Interviewer: What is the target?

Designer: A cupin fold metalloprotein of the WbuC family from Stagnimonas aquatica, possibly just one domain of it.

Interviewer: The target sequence is MAGAGKGLHAGEGRAGRGRRSQTQPQPPGPALTRRLGPAELAALRAAAEASPRRRAHLELHAGGADDALQRFLVGMLPGSYVRAHRHVQAHKLELTACLAGAFELLLFDDRGALLERQGLAVDGNGLCLVQIPPNTWHSLIVREGFAVLLEVKLGPYEAASDKDFAPWAPVEGSAEADHCLRWLHGAVAGQRYLA

The starting design, an 83-residue minibinder, is MKKFTEEEQAKLEALLERAEKDKDARKEVAKKAIEVLSKSKNPQLRAFGDIIRADPHGRDGYPFKGDDLVAYLRLIFKLFRRR

Co-folded model of the target and the binder:
Amino acid sequence: MAGAGKGLHAGEGRAGRGRRSQTQPQPPGPALTRRLGPAELAALRAAAEASPRRRAHLELHAGGADDALQRFLVGMLPGSYVRAHRHVQAHKLELTACLAGAFELLLFDDRGALLERQGLAVDGNGLCLVQIPPNTWHSLIVREGFAVLLEVKLGPYEAASDKDFAPWAPVEGSAEADHCLRWLHGAVAGQRYLA
Amino acid sequence: MKKFTEEEQAKLEALLERAEKDKDARKEVAKKAIEVLSKSKNPQLRAFGDIIRADPHGRDGYPFKGDDLVAYLRLIFKLFRRR
């Protein structure tokens, strides 16, 4: 059941009203566009800092899990462990854009060997946007500071079928996760995680 | 920083207390907290509603325990409580 989606839309005025609403000082209200600025980013940062996962998601879409276009901001800190995974549905791809700070995208072969480490950053010498095709084993880390990405993928979202987790990668929150996170930070191409 | 309204504070305080004392209530608490936060005139409180909504339904692969919910409610209370 879709929850009550927040319609960020103008709540006043009819076309042709001619007159004015004396309580309408600002340009287009929430109904015309969904806008996120410093207040929303501060909330996302604070939530990531408070989260045991050291990251937080902010849902941008109004239709919940049934929305055809799933959209999140993800705020992430260095202590966050993202279990290596892939998306197996052939029509799904994941668009990931770095909006603040820097991430590293890690790509693995089927046996867990690190194939590539790709930097994602807003400016400078790296990529800022990546499309991750289906069946691509990957993880993300943040080396320092707070980073934000935009994640867009096709819906609907179904938790049971959304991710195929790498069997070699420990479960988030397990005792082994910290060891794996340290390995993700230090691994070089060709290395495999050994528990 | 803009603080809770009196109504917001009373409702969220009761929800936080319930979530701290009763792990089985946490899914219901999350739903009710989202309802309160999504109606707020404070954009930061509305953003926390969107953050909580993403958490119970879409966290990448780990089971819902409600620990993030409690952390978020404690944070929100720390930031926005009235005296």

Where is the site?

Designer: It spans an alanine-rich target helix from Ala39 to Ala50, the strand from Arg55 to Glu59, and loops bearing Arg34, Arg53, Tyr157 and Lys163. Every structure and outcome here is computed, so the verdicts reflect predictions, not measured affinities.

Interviewer: What does L75A do?

Designer: Leu75, in the binder's fourth helix, rests against target Ala46 and Ala50. The mutant scores above the start and becomes the incumbent, the best design so far. Ala75 only grazes those alanines, but binder Pro56 now meets target Arg53, and binder Tyr72 meets target Ala56. Leucine may have fitted awkwardly, holding its neighbors away.

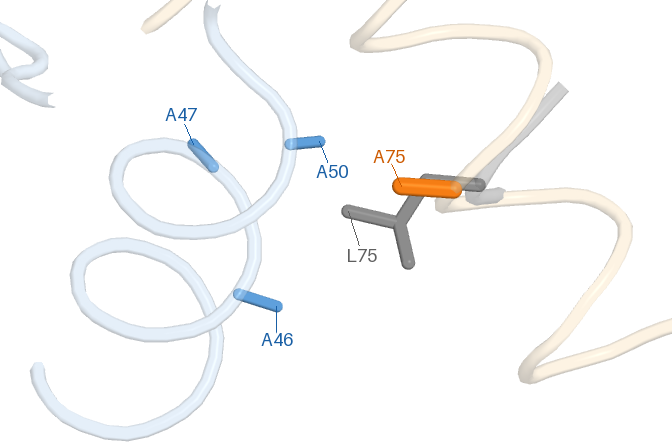
L75A near Ala46, Ala47 and Ala50, with the old side chain gray, the new one orange and target residues blue. The close-ups each come from a single predicted structure, whose polar contacts are dashed; a bond that most other predictions lack is treated as absent in the text.

Interviewer: And R59Q?

Designer: In the binder's loop, Arg59 hydrogen-bonds to target Gln70 and, through a backbone bond, Tyr157, and lies against Phe72 and Tyr157. Predicted binding is about the same, so the incumbent stays. Gln59 merely brushes Tyr157, suggesting that arginine's contacts contribute little.

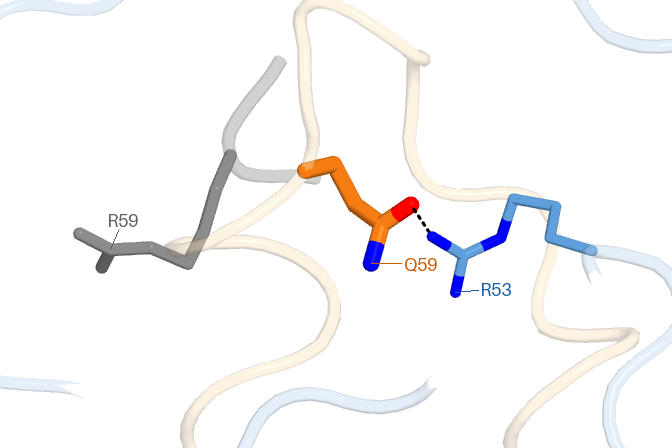
R59Q near target Arg53, with the old binder overlaid on the new pose.

Interviewer: How about Y62F+L79V?

Designer: The binder's loop residue Tyr62 has no steady contact in the incumbent, and Leu79 skims target Ala46. Predicted affinity decreases, and both substitutions are dropped. Phe62 reaches target Arg53, Val171 and Glu172, but Val79 loses touch and binder Pro56 leaves target Arg53. Either substitution could be responsible.

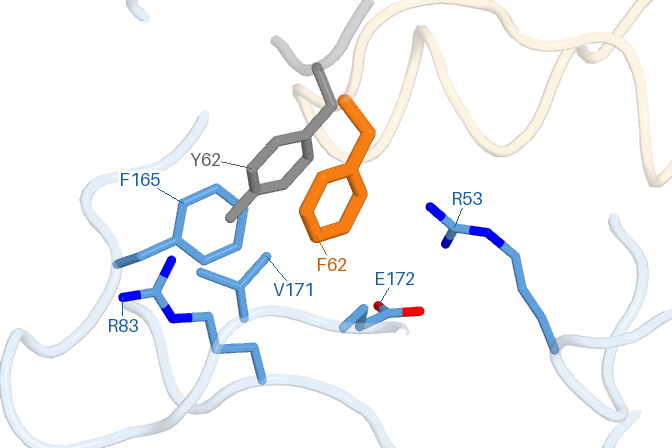
Y62F among target Arg53, Phe165, Val171 and Glu172.

Interviewer: What happens with F48Q?

Designer: Phe48, in the binder's third helix, covers target Ala43 and Ala47. The mutant scores far below the incumbent and cannot be placed reliably on the target. Alanines offer a flat, nonpolar surface, which probably suits a broad ring much better than a polar amide.

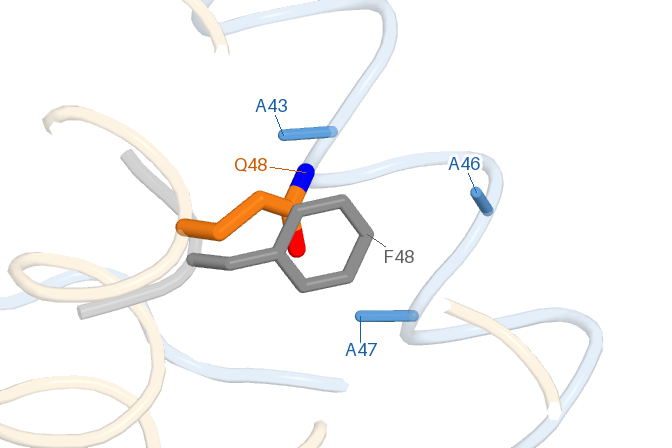
F48Q modelled onto the earlier pose beside target Ala43, Ala46 and Ala47.

Interviewer: What of Q44L+F48L+D50S+D60N?

Designer: Binder Gln44 touches target Ala39, and Phe48 covers the alanines. Binder Asp50 pairs with target Arg34, contacts Leu58 and shares a backbone hydrogen bond with Glu59, while binder Asp60 forms salt bridges with target Arg53 and Lys163. Predicted binding is far weaker, and the placement is uncertain. Losing the ring is a plausible cause, though the acidic side chains go too.

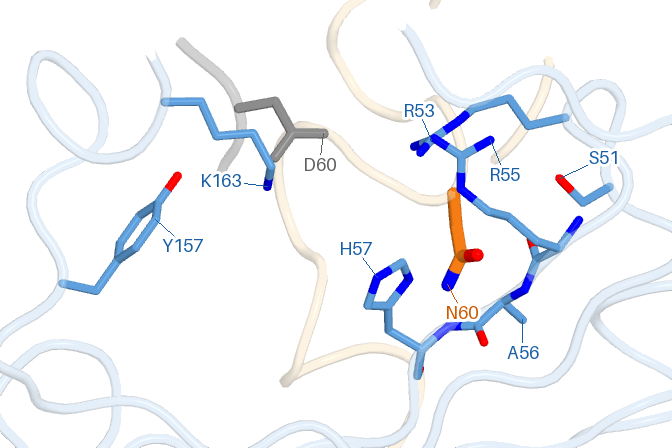
D60N modelled onto the earlier pose near target Arg53, Arg55 and Lys163.

Interviewer: And D55E+D60W?

Designer: Binder Asp55 has no steady partner, while Asp60 has those salt bridges but also sits near the like-charged target Glu172. The mutant scores level with the incumbent and is not kept. Glu55 stays free, and Trp60 lies against target Arg55, Val82 and Lys163. Its broad surface may compensate for the lost charge pairs.

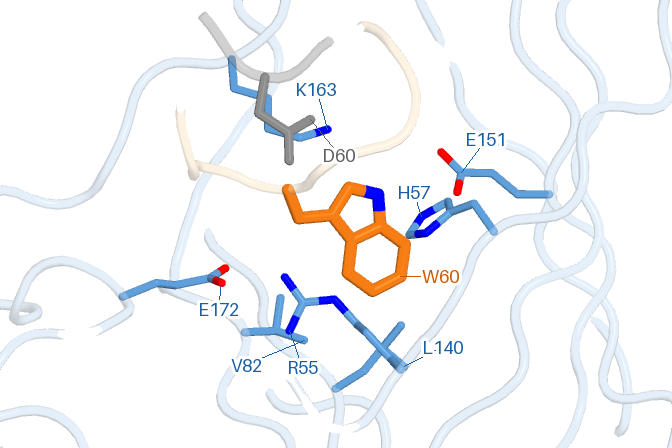
D60W near target Arg55, Val82 and Lys163, with the old binder overlaid on the new pose.

Interviewer: How does A54R+A75N fare?

Designer: Binder Ala54 nestles against target His57 and Phe72, and Ala75 grazes target Ala46 and Ala50. Predicted affinity decreases sharply, with no trustworthy arrangement of the complex. Arginine may be too big for that niche, although asparagine's effect cannot be separated out.

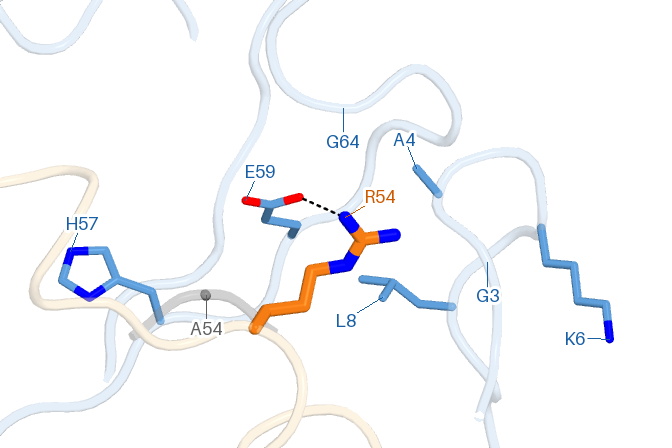
A54R near target His57, Glu59 and Gly64.

Interviewer: What about M1E+F4L+K65R+F77H?

Designer: None of these binder positions steadily touches the target. The mutant is predicted to bind more tightly and becomes the incumbent. The new side chains make no steady contact either, though binder Ala54 gains target Leu58. The contacts don't really explain the gain, and no single substitution can be credited.

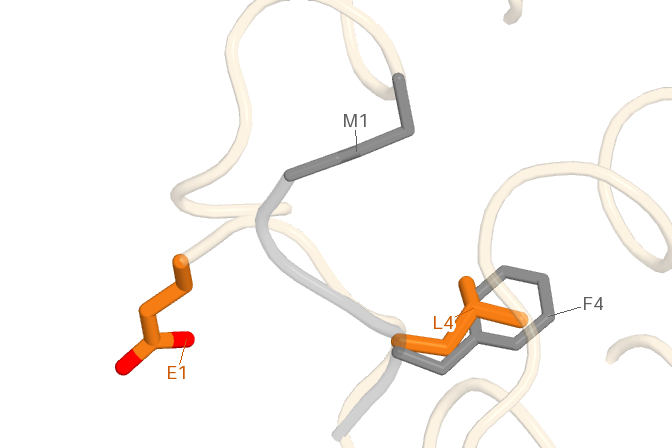
M1E and F4L, with the old binder overlaid on the new pose and no target residue close enough to draw.

Interviewer: And K41P+R59K+Y62W+L79I?

Designer: Binder Lys41 has no steady contact, Arg59 leans on target Tyr157, Tyr62 on target Glu172, and Leu79 skims target Ala46. This scores far below the incumbent. The binder shifts, and its Pro56 loses target Arg53. Lys59 brushes target Gln70 and Phe72, Trp62 meets target Arg53, Glu172 and Gly173, and Ile79 still skims Ala46. Pro41 touches nothing steadily but might distort its loop; the cause is unresolved.

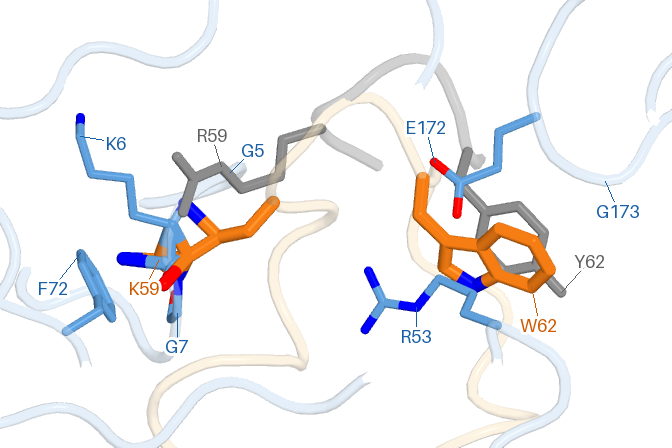
R59K and Y62W near target Arg53, Phe72 and Glu172, with the old binder overlaid on the new pose.

Interviewer: What comes of Q44E+R59Q?

Designer: Binder Gln44 contacts target Ala39, and Arg59 contacts target Tyr157. Predicted affinity is essentially unchanged, so neither substitution is kept. Glu44 moves to target Ala42 and Ala43, and Gln59 to target His57. Both positions seem able to trade partners cheaply.

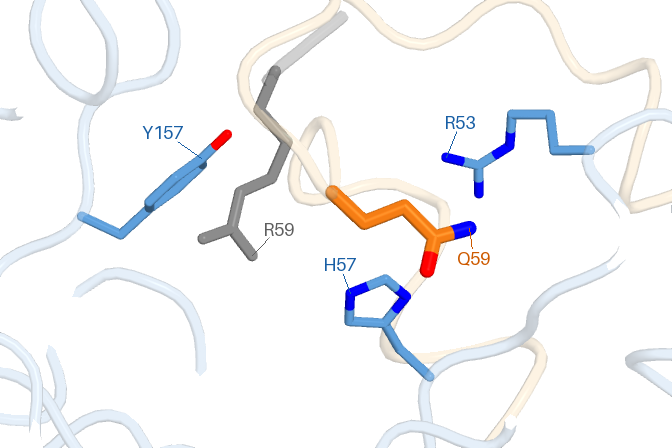
R59Q near target Arg53, His57 and Tyr157, with the old binder overlaid on the new pose.

Interviewer: And A75R?

Designer: Binder Ala75 now only brushes target Ala50. The mutant scores about even with the incumbent, which stays. In a shifted pose, Arg75 lies along target Ala46 and Ala50 and forms a salt bridge with Glu49. So smallness isn't required here: a flexible chain can apparently fit, though it brings no net gain.

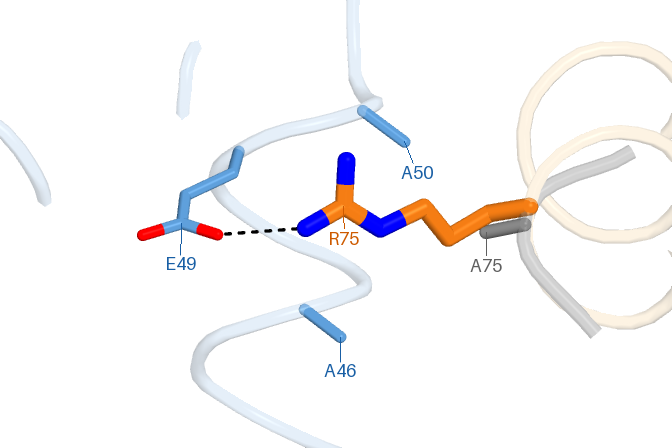
A75R beside target Ala46, Glu49 and Ala50.

Interviewer: What does R59Q alone do in this incumbent?

Designer: It replaces the binder arginine resting on target Tyr157. Predicted binding holds steady, and arginine is retained. Gln59 has no lasting contact, again suggesting that this side chain carries little of the interface.

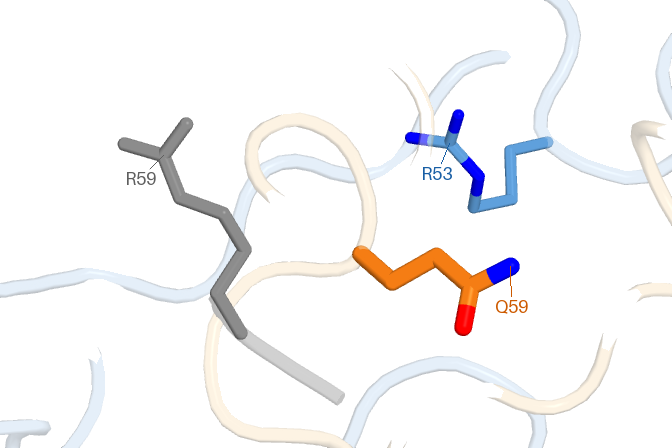
R59Q near target Arg53, with the old binder overlaid on the new pose.

Interviewer: How about F48V+R53K?

Designer: Binder Phe48 covers target Ala43 and Ala47, and the binder's own Arg53 lies against target Glu59. The mutant is predicted to bind far more weakly. Val48 and Lys53 scarcely reach Ala43 and Glu59, respectively, the pose moves, and binder Asp60 loses its salt bridge to target Lys163. Both replacements are shorter, and either may leave a gap.

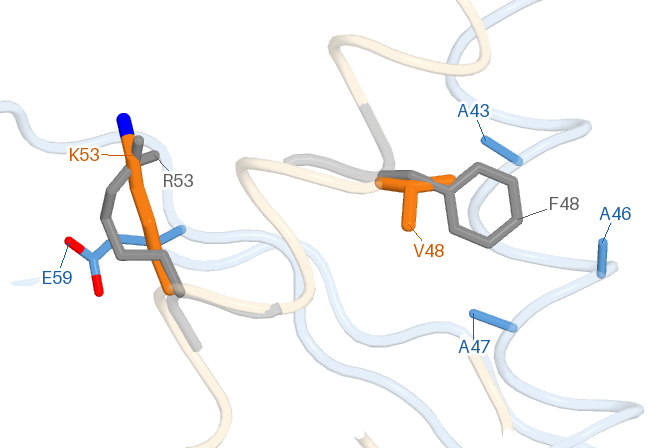
F48V and R53K near target Ala43, Ala46, Ala47 and Glu59.

Interviewer: And F48W?

Designer: That swaps the same binder ring over target Ala43 and Ala47. The mutant scores on a par with the incumbent and is not adopted. Trp48 covers both and adds Ala46, although the pose shifts and binder Asp60 parts from target Lys163. A broad aromatic face seems to be what counts.

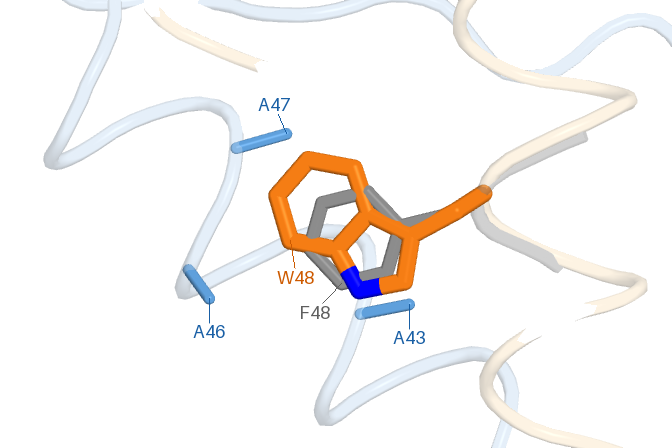
F48W over target Ala43, Ala46 and Ala47.

Interviewer: What happens with D50F+P56V?

Designer: Binder Asp50 has its salt bridge to target Arg34, its contact with Leu58 and its backbone bond to Glu59; binder Pro56 touches target Arg53. Predicted affinity increases, making this the incumbent. Phe50 lies against Arg34 and Leu58 and keeps the backbone bond, while Val56 has no steady contact. As the pose adjusts, binder Arg53 forms a salt bridge with target Glu59, and binder Phe48 reaches target Ala46. A ring may suit leucine and arginine's long stem better than an acid does, but removing proline could also help the helix.

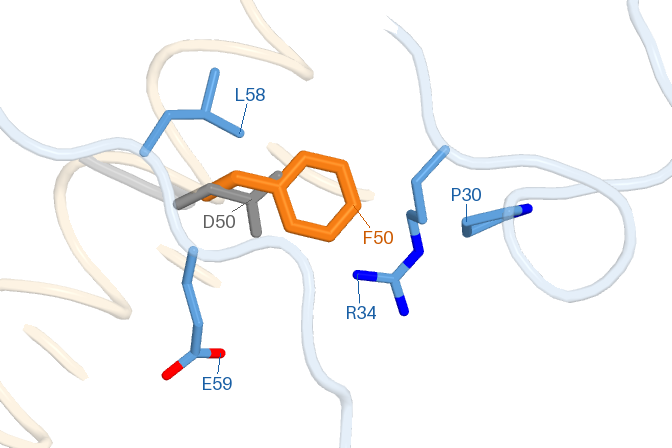
D50F among target Pro30, Arg34, Leu58 and Glu59.

Interviewer: And F48L+I51L?

Designer: Binder Phe48 spans target Ala43, Ala46 and Ala47, while Ile51 sits among target Ala43, Leu44, Ala47 and Leu58. The mutant scores far below the incumbent, without a dependable binding mode. Both replacements are hydrophobic, so shape probably matters, though the blame cannot be divided.

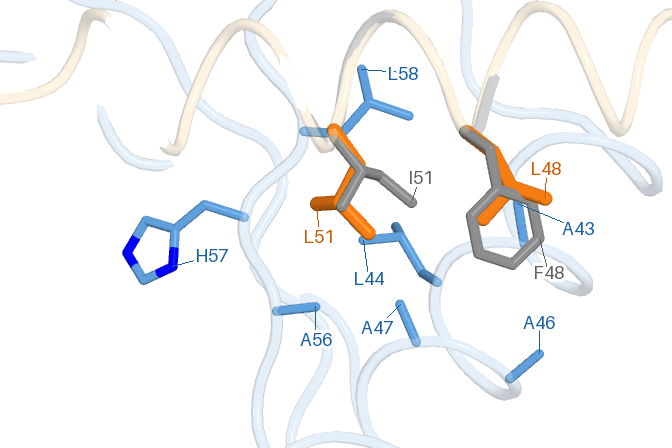
F48L and I51L modelled onto the earlier pose near target Ala43, Leu44, Ala47 and Leu58.

Interviewer: What about F48L+A54L?

Designer: Besides the ring over the alanines, this replaces binder Ala54, tucked against target His57, Glu59 and Phe72. Predicted binding is much weaker, and the docking is again uncertain. Leucine may cover too little at 48, crowd the target at 54, or both.

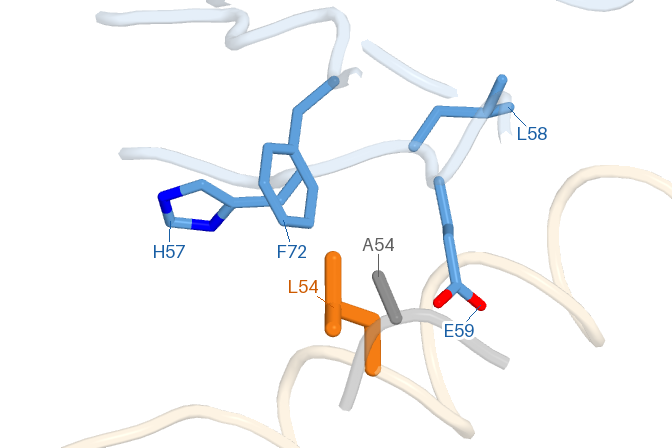
A54L beside target His57, Leu58, Glu59 and Phe72.

Interviewer: And A54D+Y72F?

Designer: Binder Ala54 occupies that same niche, and Tyr72 touches target Ala47. The mutant is predicted to bind more weakly and is not kept. The pose shifts, with Asp54 against target His57 and Glu59, and the binder's new Phe72 against target Ala47 and Ala56. Repulsion between Asp54 and Glu59 is a likely cause, though it isn't isolated.

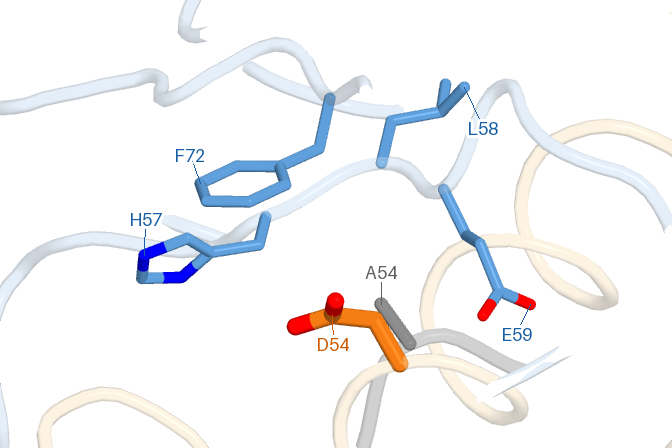
A54D beside target His57, Leu58, Glu59 and Phe72.

Interviewer: Which design comes out best overall?

Designer: The one carrying M1E+F4L+D50F+P56V+K65R+L75A+F77H. It scores far above the start, with a confidently predicted interface. Its sequence is EKKLTEEEQAKLEALLERAEKDKDARKEVAKKAIEVLSKSKNPQLRAFGFIIRADVHGRDGYPFRGDDLVAYLRAIHKLFRRR

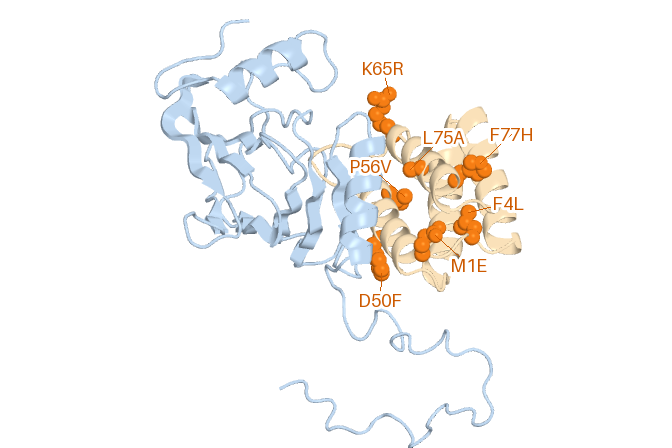
The final complex, with the target pale blue, the binder pale orange and side chains that differ from the start as orange spheres.

Interviewer: So what does this target want from a binder?

Designer: The predictions favor a close nonpolar fit between the binder's third helix and the target's alanine-rich helix and adjoining strand. The clearest requirement is a broad aromatic at binder position 48, phenylalanine or tryptophan. Beside it, they favor keeping Ile51 against target Leu44 and Leu58, a small Ala54 by the strand, and binder Arg53 paired with target Glu59, though these were changed only in combinations. Phe50 against target Arg34 and Leu58 is favored together with Val56.

Farther out, binder position 75 does better with alanine than leucine and tolerates arginine, position 59 accepts glutamine, and position 60 appears to accept tryptophan. The predictions argue against polar or smaller aliphatic residues at 48 and, more tentatively, bulk or negative charge at 54. They also give no reason to chase extra contacts or salt bridges at the expense of the central fit.